Mutations in an antibody Fv directed against a cytoplasmic protein from Pseudomonadota

The target was a cytoplasmic protein from Pseudomonadota, or possibly one domain of it: MNDFDADALKRLVTVTMPFGKHKGTVIADLPGNYLNWFAREGFPPGQIGALLALMHELDHNGLSHLLRPLRGRT

The starting Fv, with VH and VL each numbered sequentially, was: VH: EVQLVQSGAEVKKPGSSVKVSCKASGGTFRSYFFSWVRQAPGQGLEWMGAIDPYDGHPNYAQKFQGRVTITADESTSTAYMELSSLRSEDTAVYYCARTRKSSGTMDYWGQGTLVTVSS VL: NFMLTQPHSVSESPGKTVTISCTRSSGFLLKIIDQWYQQRPGSAPTTVIYEDDKRPSGVPDRFSGSIDSSSNSASLTISGLKTEDEADYYCQSSIPLLLFAVFGGGTKLTVL

In silico complex, binder last:
Amino acid sequence: MNDFDADALKRLVTVTMPFGKHKGTVIADLPGNYLNWFAREGFPPGQIGALLALMHELDHNGLSHLLRPLRGRT
Amino acid sequence: EVQLVQSGAEVKKPGSSVKVSCKASGGTFRSYFFSWVRQAPGQGLEWMGAIDPYDGHPNYAQKFQGRVTITADESTSTAYMELSSLRSEDTAVYYCARTRKSSGTMDYWGQGTLVTVSS
Amino acid sequence: NFMLTQPHSVSESPGKTVTISCTRSSGFLLKIIDQWYQQRPGSAPTTVIYEDDKRPSGVPDRFSGSIDSSSNSASLTISGLKTEDEADYYCQSSIPLLLFAVFGGGTKLTVL
């Protein structure tokens, strides 16, 4: 079971996409259409899929701007 | 006893800014978030944003991003909300609320500050 | 947008039971915690339910909160209605990890 905590939010702004069209892009910077595509076709297994699902939900609900305070806290 | 005391009512012209203060007593200031909620006449409660005084970082509702600034001063146990580029639709009572970090519960509210924006 | 929907008004007779609904658009992966506030005219809101179903000290046990995960909704139930319960009631959802909250539009309770 995926329990999302503060570390998961930090990973959204630090982890980069490991494959595909947007390889190397920070998860929180992925385009909404790309996230929507995963939501329709299925999220990958593992941690990257969980982060994509979380990011999609934040983006879909207009909450992605709330990650801004975390972006510089490395 | 926990108390939140806000600054007094203000009348502002369109295009100006307002800064409302909220002094907290009866608790450990940095142990709580402080939220700002407004209520236009005859309307419901509208969340504007909140701040964690521990690290000084606020979050804002998307509607107010770019116009609102929320700050906190631990030395005076006071939270502040500044709203810029005021319009008549910003006429409202502005509340501060002490907010539990674990739940987001707004357990104590200030008395409210009426801000009237008119030409 | 993340939004909460409440009925605009509800009414019921003294001594009866009323339930006020608060519906989210969908489930959410982050933990969401719901609160209920009472507001009388000219006054700041006060908490009647926190953390989904808990009552603050001084709130009568005829006030209760509940969650229905299958419908993505929260409910405030007031039994044994009294005329003093006539007020506006707001649900509020928090996502504490995001330092974020949102209010429902409010429900005017009339006790006739």

All structures and binding effects described here were computed, and none was measured.

1. The first candidate combined VH Phe33 to Tyr in CDR-H1 with VL Leu99 to Lys in CDR-L3, and was predicted to boost binding. Neither position touched the target consistently before or after mutation, so the contacts did not explain the benefit of these more polar side chains. Both mutations were carried forward in the reference, the best design so far.

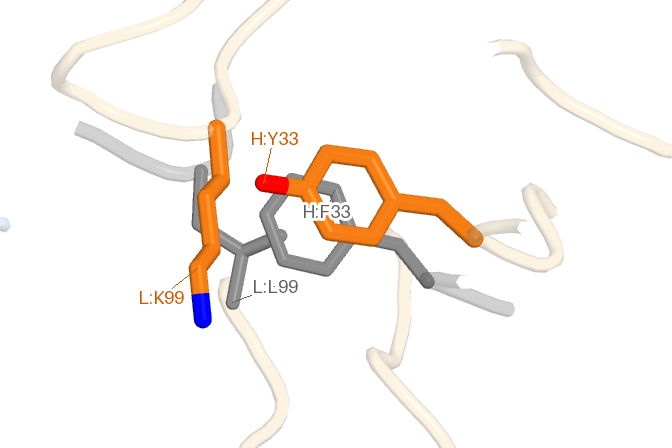
VH Phe33 to Tyr and VL Leu99 to Lys, with old side chains gray and new ones orange; target residues, blue in close-ups, are too distant to appear here. The close-ups each come from a single predicted structure, whose polar contacts are dashed; the discussion ignores those that don't recur across predictions.

2. VH His57 to Thr in CDR-H2, together with VL Lys99 to Leu, was predicted to diminish binding. The histidine had only grazed target Arg73, whereas the threonine rested against target Pro69. VL position 99 still had no stable partner. The threonine's own effect was not isolated, and the reference was kept.

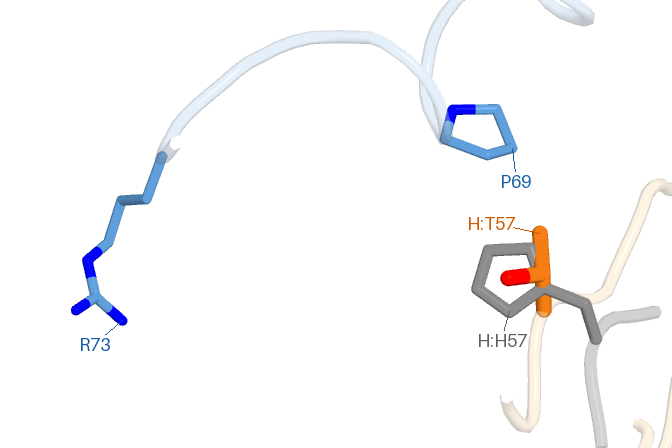
VH His57 to Thr, shown with target Pro69 and Arg73.

3. Made alone, VL Lys99 to Leu diminished predicted binding. Neither residue engaged the target steadily, although VL Phe2 lost its packing against target Asn61. Lysine was therefore retained as useful in its own right, perhaps through an indirect effect on the loop or on overall charge.

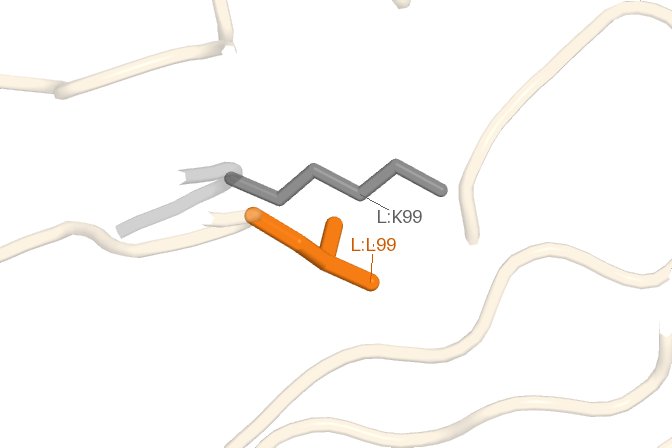
VL Lys99 to Leu, with no target residue near enough to be drawn.

4. Mutation of VL Leu98 to Val in CDR-L3 was predicted to diminish binding sharply. The leucine had lain against Leu9 and Leu66, both in target helices, but the valine candidate could not be placed reliably. Valine is shorter and branches nearer the backbone, so it may have failed to reach this hydrophobic surface.

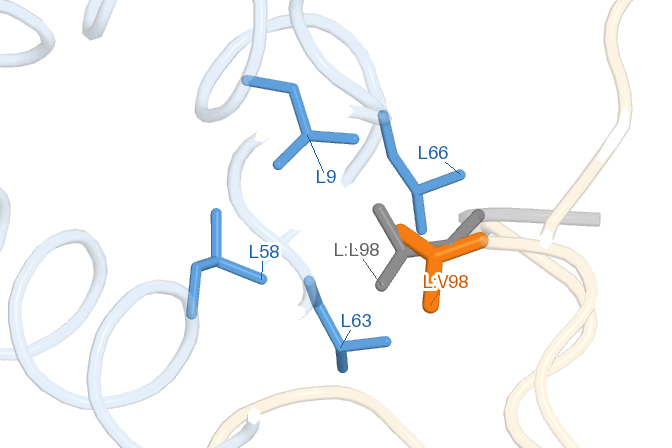
VL Leu98 to Val among target Leu9, Leu58, Leu63 and Leu66.

5. With VH Asn59 to Leu in CDR-H2 and VL Leu98 to Gln, predicted binding was greatly diminished. In the reference, both original residues touched target Leu66, and VL Leu98 also met target Leu9. No trustworthy arrangement emerged for the candidate. A polar amide among leucines was a plausible cause, although the VH mutation could have contributed.

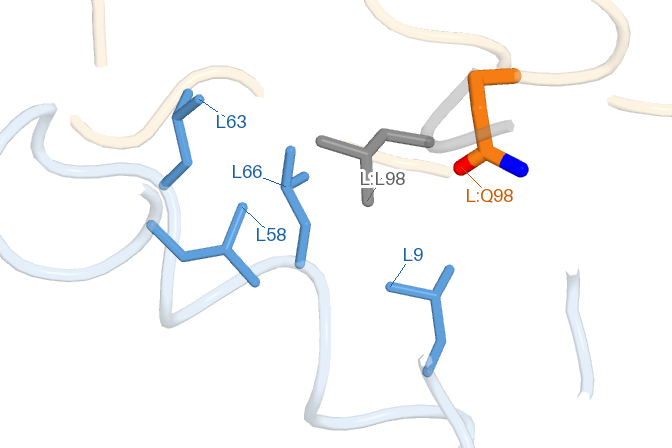
VL Leu98 to Gln, overlaid on the reference pose, with target Leu9, Leu58, Leu63 and Leu66.

6. The candidate carrying VL Leu98 to Phe was predicted to diminish binding severely. The ring preserved the contacts with target Leu9 and Leu66 and extended to target Leu58 and Leu67, while VL Phe2 ceased to lean on target Asn61. Wider contact thus brought no advantage. Taken with the valine result, this suggested a site sensitive to shape as well as hydrophobicity.

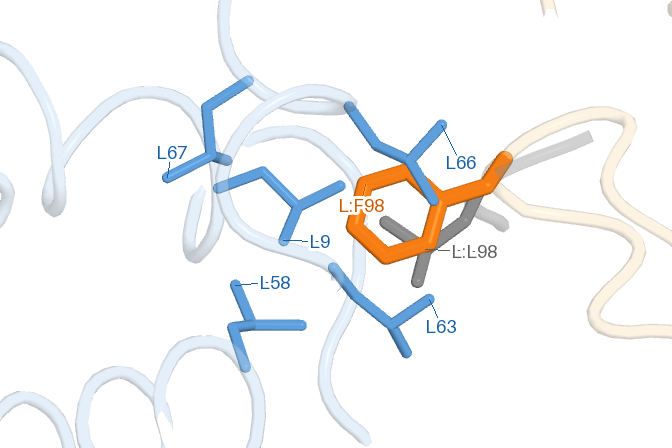
VL Leu98 to Phe beside target Leu9, Leu58, Leu63, Leu66 and Leu67.

7. In CDR-L1, VL Phe28 to Leu was predicted to boost binding. The phenylalanine had spanned target Glu57, Asn61 and Leu63, of which the leucine kept only Glu57. VL Leu98 now reached target Leu63, and VL Phe2 gave up its packing against target Asn61. The smaller side chain may have let the neighboring loops settle more comfortably. This candidate became the reference.

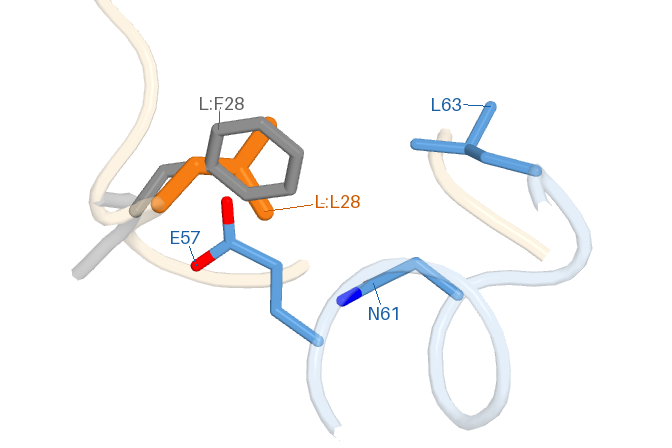
VL Phe28 to Leu, shown with target Glu57, Asn61 and Leu63.

8. Pairing VH His57 to Asp with VL Leu30 to Met in CDR-L1 strongly diminished predicted binding. The aspartate replaced a hydrogen bond to target Arg73 with a salt bridge and touched target Pro69. The methionine exchanged target Phe4 for Leu9, keeping target Leu54 and the backbone hydrogen bond to target Glu57. VH Asn59 gained contacts with target Leu66 and Pro69, but VH Gln62 lost its backbone hydrogen bond to target His65, and VL Leu98 left target Leu63. These losses may have outweighed the salt bridge, though neither mutation could be blamed individually.

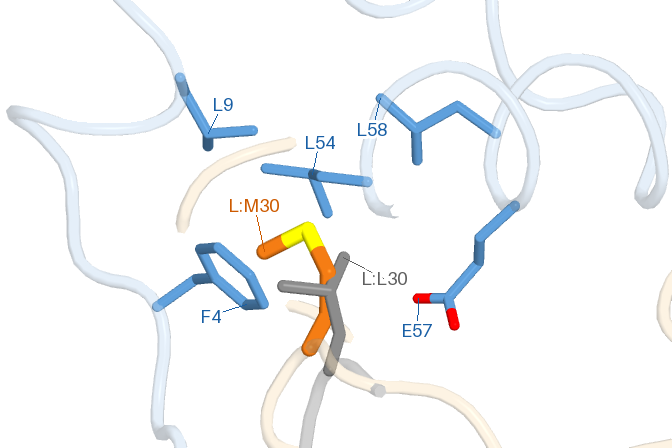
VL Leu30 to Met among target Phe4, Leu9, Leu54, Glu57 and Leu58.

9. The adjacent mutations VL Leu28 to Arg and VL Leu29 to Met were predicted to diminish binding markedly. Leucine at VL position 28 had sat against target Glu57; arginine, despite its complementary charge, merely brushed that residue and target Asn2. The methionine retained its predecessor's contacts with target Phe4, Ala53 and Glu57 and added Leu54. VL Phe2 again rested on target Asn61, but VL Leu30 lost target Phe4 and VL Leu98 lost target Leu63. The longer, flexible pair possibly disturbed nearby hydrophobic packing.

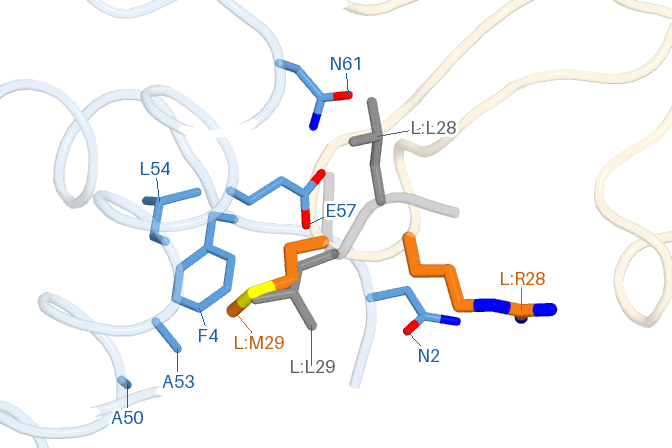
VL Leu28 to Arg and VL Leu29 to Met, with target Asn2, Phe4, Ala53, Leu54, Glu57 and Asn61.

10. VL Leu30 to Glu greatly diminished binding in the prediction. The leucine had covered target Phe4 and Leu54 while its backbone hydrogen-bonded to target Glu57, and the glutamate candidate yielded no dependable complex. A carboxylate was probably ill suited to a nonpolar patch bordered by another acidic residue.

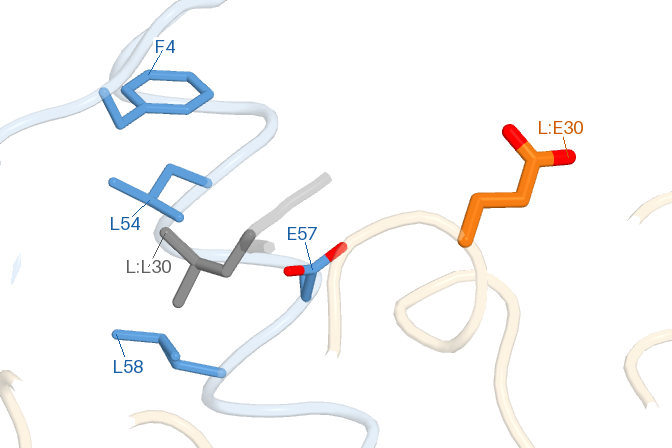
VL Leu30 to Glu, overlaid on the reference pose, with target Phe4, Leu54, Glu57 and Leu58.

11. Together, VH Asn59 to Val and VL Leu29 to Thr were predicted to boost binding. The contact at VH position 59 moved from target Leu66 to Pro69, a reasonable nonpolar partner for valine. The threonine relinquished target Phe4 and Ala53, but kept the packing and backbone hydrogen bond to target Glu57 and added a side-chain hydrogen bond to it. VL Leu98 lost target Leu63. Either the valine's packing or the hydroxyl–carboxylate pairing might have supplied the gain, and both mutations entered the reference.

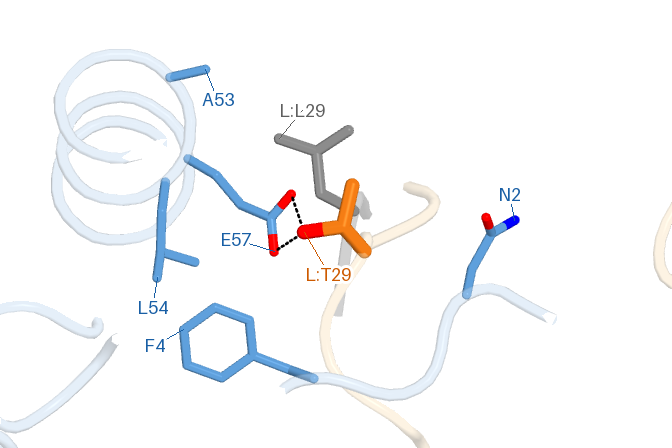
VL Leu29 to Thr beside target Asn2, Phe4, Ala53, Leu54 and Glu57.

12. A candidate with VH Asp55 to Arg in CDR-H2 and VL Leu30 to His showed diminished predicted binding. The salt bridge to target Arg73 gave way to a close approach of positive charges. The histidine left target Leu54 for Asn2 and Phe4 and added a hydrogen bond to target Glu57, against which VL Thr29 no longer packed. New contacts from VL Leu28 to target Leu63 and from VL Lys31 to target Met1 and Asn2 apparently did not offset the repulsion or the lost packing.

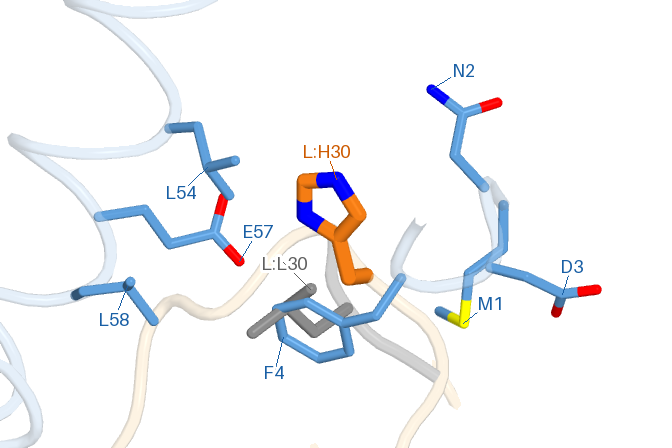
VL Leu30 to His, shown with target Met1, Asn2, Phe4, Leu54 and Glu57.

13. VH Asp55 to Ser and VL Thr29 to Asn were jointly predicted to diminish binding. The serine forfeited the salt bridge to target Arg73 and found no lasting replacement. The asparagine met target Phe4 through packing and a hydrogen bond between backbones, but held target Glu57 by its backbone alone. VL Leu30 also lost its backbone bond to that glutamate. Although VL Phe2 and Leu28 gained contacts around target Asn61 and Leu63, the lost polar interactions seemed to matter more.

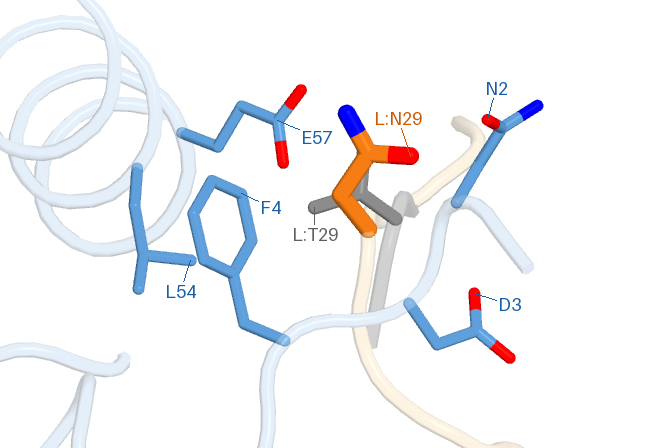
VL Thr29 to Asn beside target Asn2, Asp3, Phe4, Leu54 and Glu57.

14. When VH Asp55 to Arg accompanied VL Leu98 to Ile, predicted binding diminished. The isoleucine touched target Leu9 and Leu66 as the leucine had, while the arginine again replaced the salt bridge with a like charge near target Arg73. Repulsion was the more visible explanation, but a cost from the altered branching could not be excluded.

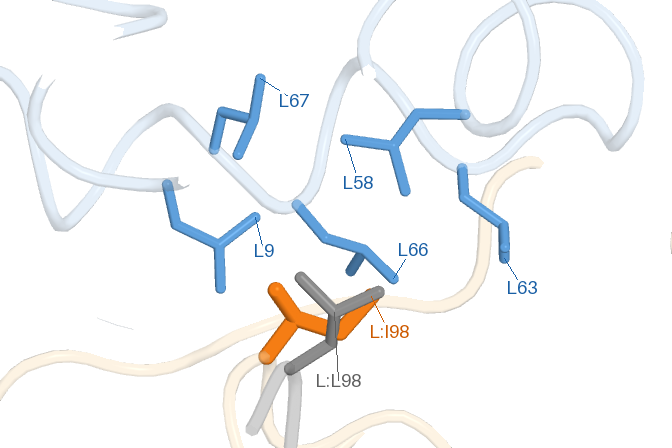
VL Leu98 to Ile among target Leu9, Leu58, Leu63, Leu66 and Leu67.

15. The CDR-L3 mutations VL Ile95 to Thr and VL Phe100 to Tyr were predicted to diminish binding steeply. The threonine lost the isoleucine's glancing contact with target Leu63, and the tyrosine stayed against target Leu63 and Leu66. VL Leu28 gained target Leu63, while VL Leu30 lost its backbone hydrogen bond to target Glu57. Each mutation introduced a hydroxyl near a hydrophobic surface, where shedding water may have been costly.

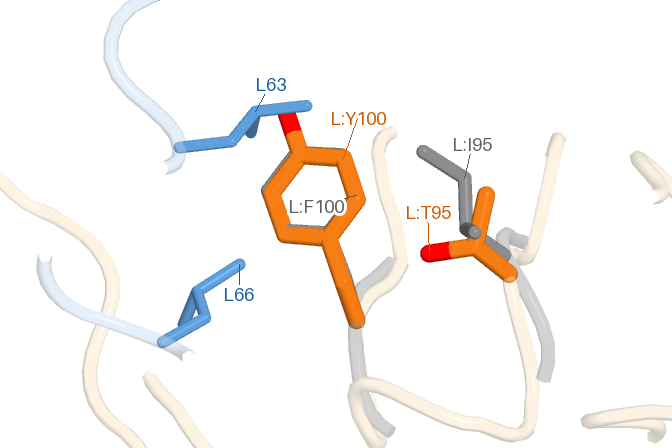
VL Ile95 to Thr and VL Phe100 to Tyr, with target Leu63 and Leu66.

16. Combining VL Leu28 to Tyr with VL Phe100 to Met severely diminished predicted binding. The leucine had contacted target Glu57 and Asn61, and the phenylalanine target Leu63 and Leu66, but the candidate's position on the target remained uncertain. Renewed aromatic bulk at VL position 28, loss of the ring at VL position 100, or both could have been responsible.

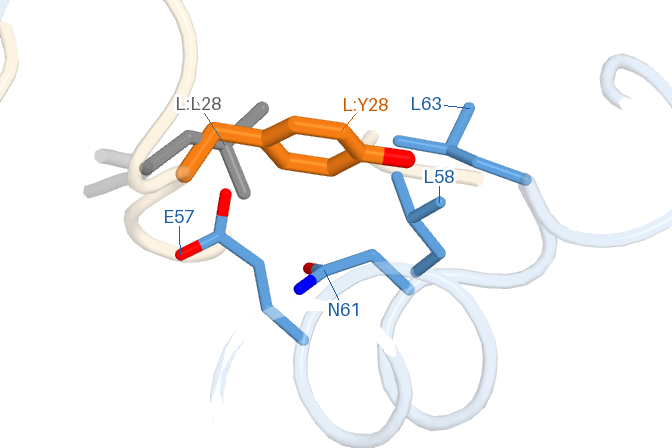
VL Leu28 to Tyr, overlaid on the reference pose, with target Glu57, Leu58, Asn61 and Leu63.

17. In CDR-L3, VL Leu97 to Tyr was predicted to diminish binding. The tyrosine maintained the leucine's contacts with target Asp5, Ala6 and Leu9, reached target Met1 and Asn2, and hydrogen-bonded to the latter's backbone. VL Lys31 gained a backbone hydrogen bond to target Asp5, whereas VL Leu30 lost its own to target Glu57. Contacts with a potentially mobile chain end may have been poor compensation for a bond to a helix.

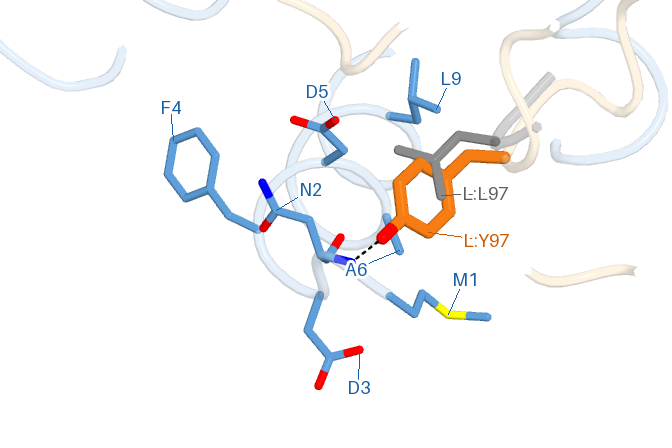
VL Leu97 to Tyr beside target Met1, Asn2, Asp5, Ala6 and Leu9.

18. VH Tyr54 to Glu in CDR-H2 was predicted to leave binding essentially unchanged. Neither side chain made persistent contact with the target, which was consistent with the tolerance of so large a chemical change. The reference kept its tyrosine.

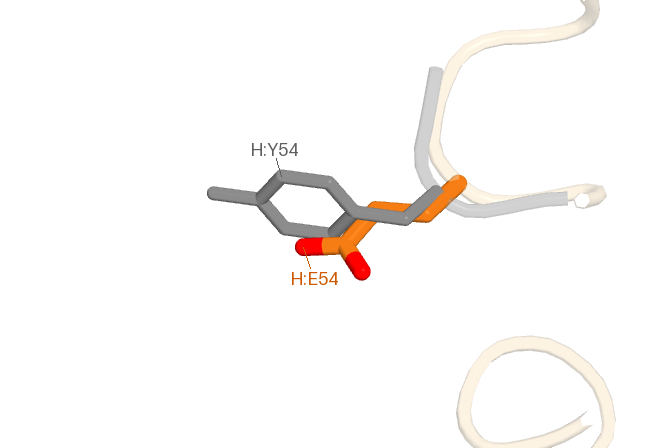
VH Tyr54 to Glu, with no target residue near enough to be drawn.

The best design overall was candidate 11, with the sequence: VH: EVQLVQSGAEVKKPGSSVKVSCKASGGTFRSYYFSWVRQAPGQGLEWMGAIDPYDGHPVYAQKFQGRVTITADESTSTAYMELSSLRSEDTAVYYCARTRKSSGTMDYWGQGTLVTVSS VL: NFMLTQPHSVSESPGKTVTISCTRSSGLTLKIIDQWYQQRPGSAPTTVIYEDDKRPSGVPDRFSGSIDSSSNSASLTISGLKTEDEADYYCQSSIPLLKFAVFGGGTKLTVL

It carried VH Phe33 to Tyr, VH Asn59 to Val, VL Phe28 to Leu, VL Leu29 to Thr and VL Leu99 to Lys. Collectively these were predicted to boost binding greatly over the start, and the interface was modelled with confidence.

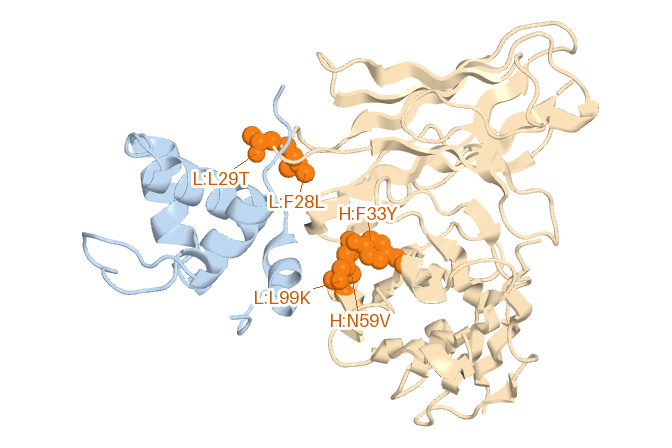
The whole final complex, with the target pale blue, the binder pale orange and side chains that differ from the start as orange spheres.

The predictions favored closely fitted nonpolar side chains against the target's helical leucines. VL Leu30 met target Leu54, VL Leu97 and Leu98 shared target Leu9, and VL Leu98 and Phe100 shared target Leu66, with the ring also covering target Leu63. Leucine was preferred to phenylalanine at VL position 28, and lysine to leucine at VL position 99 despite its lack of steady contact. VH Val59, beside target Pro69, and VL Thr29 were favored as a pair.

Around this core, the predictions favored an acidic residue at VH position 55 facing target Arg73, and hydrogen bonds to target Glu57 from VL Thr29 and the CDR-L1 backbone. VL Phe2 and Ser26 held target Asn61, while VH Tyr60 and Gln62 engaged target His65. The clearest changes to avoid were valine or phenylalanine at VL position 98, glutamate at VL position 30 and tyrosine at VL position 97. Paired mutations also argued, less directly, against a positive charge at VH position 55 and against replacing VL Phe100. Side chains that fitted the hydrophobic surface and preserved its bordering polar bonds generally fared better than larger ones that touched more of the target.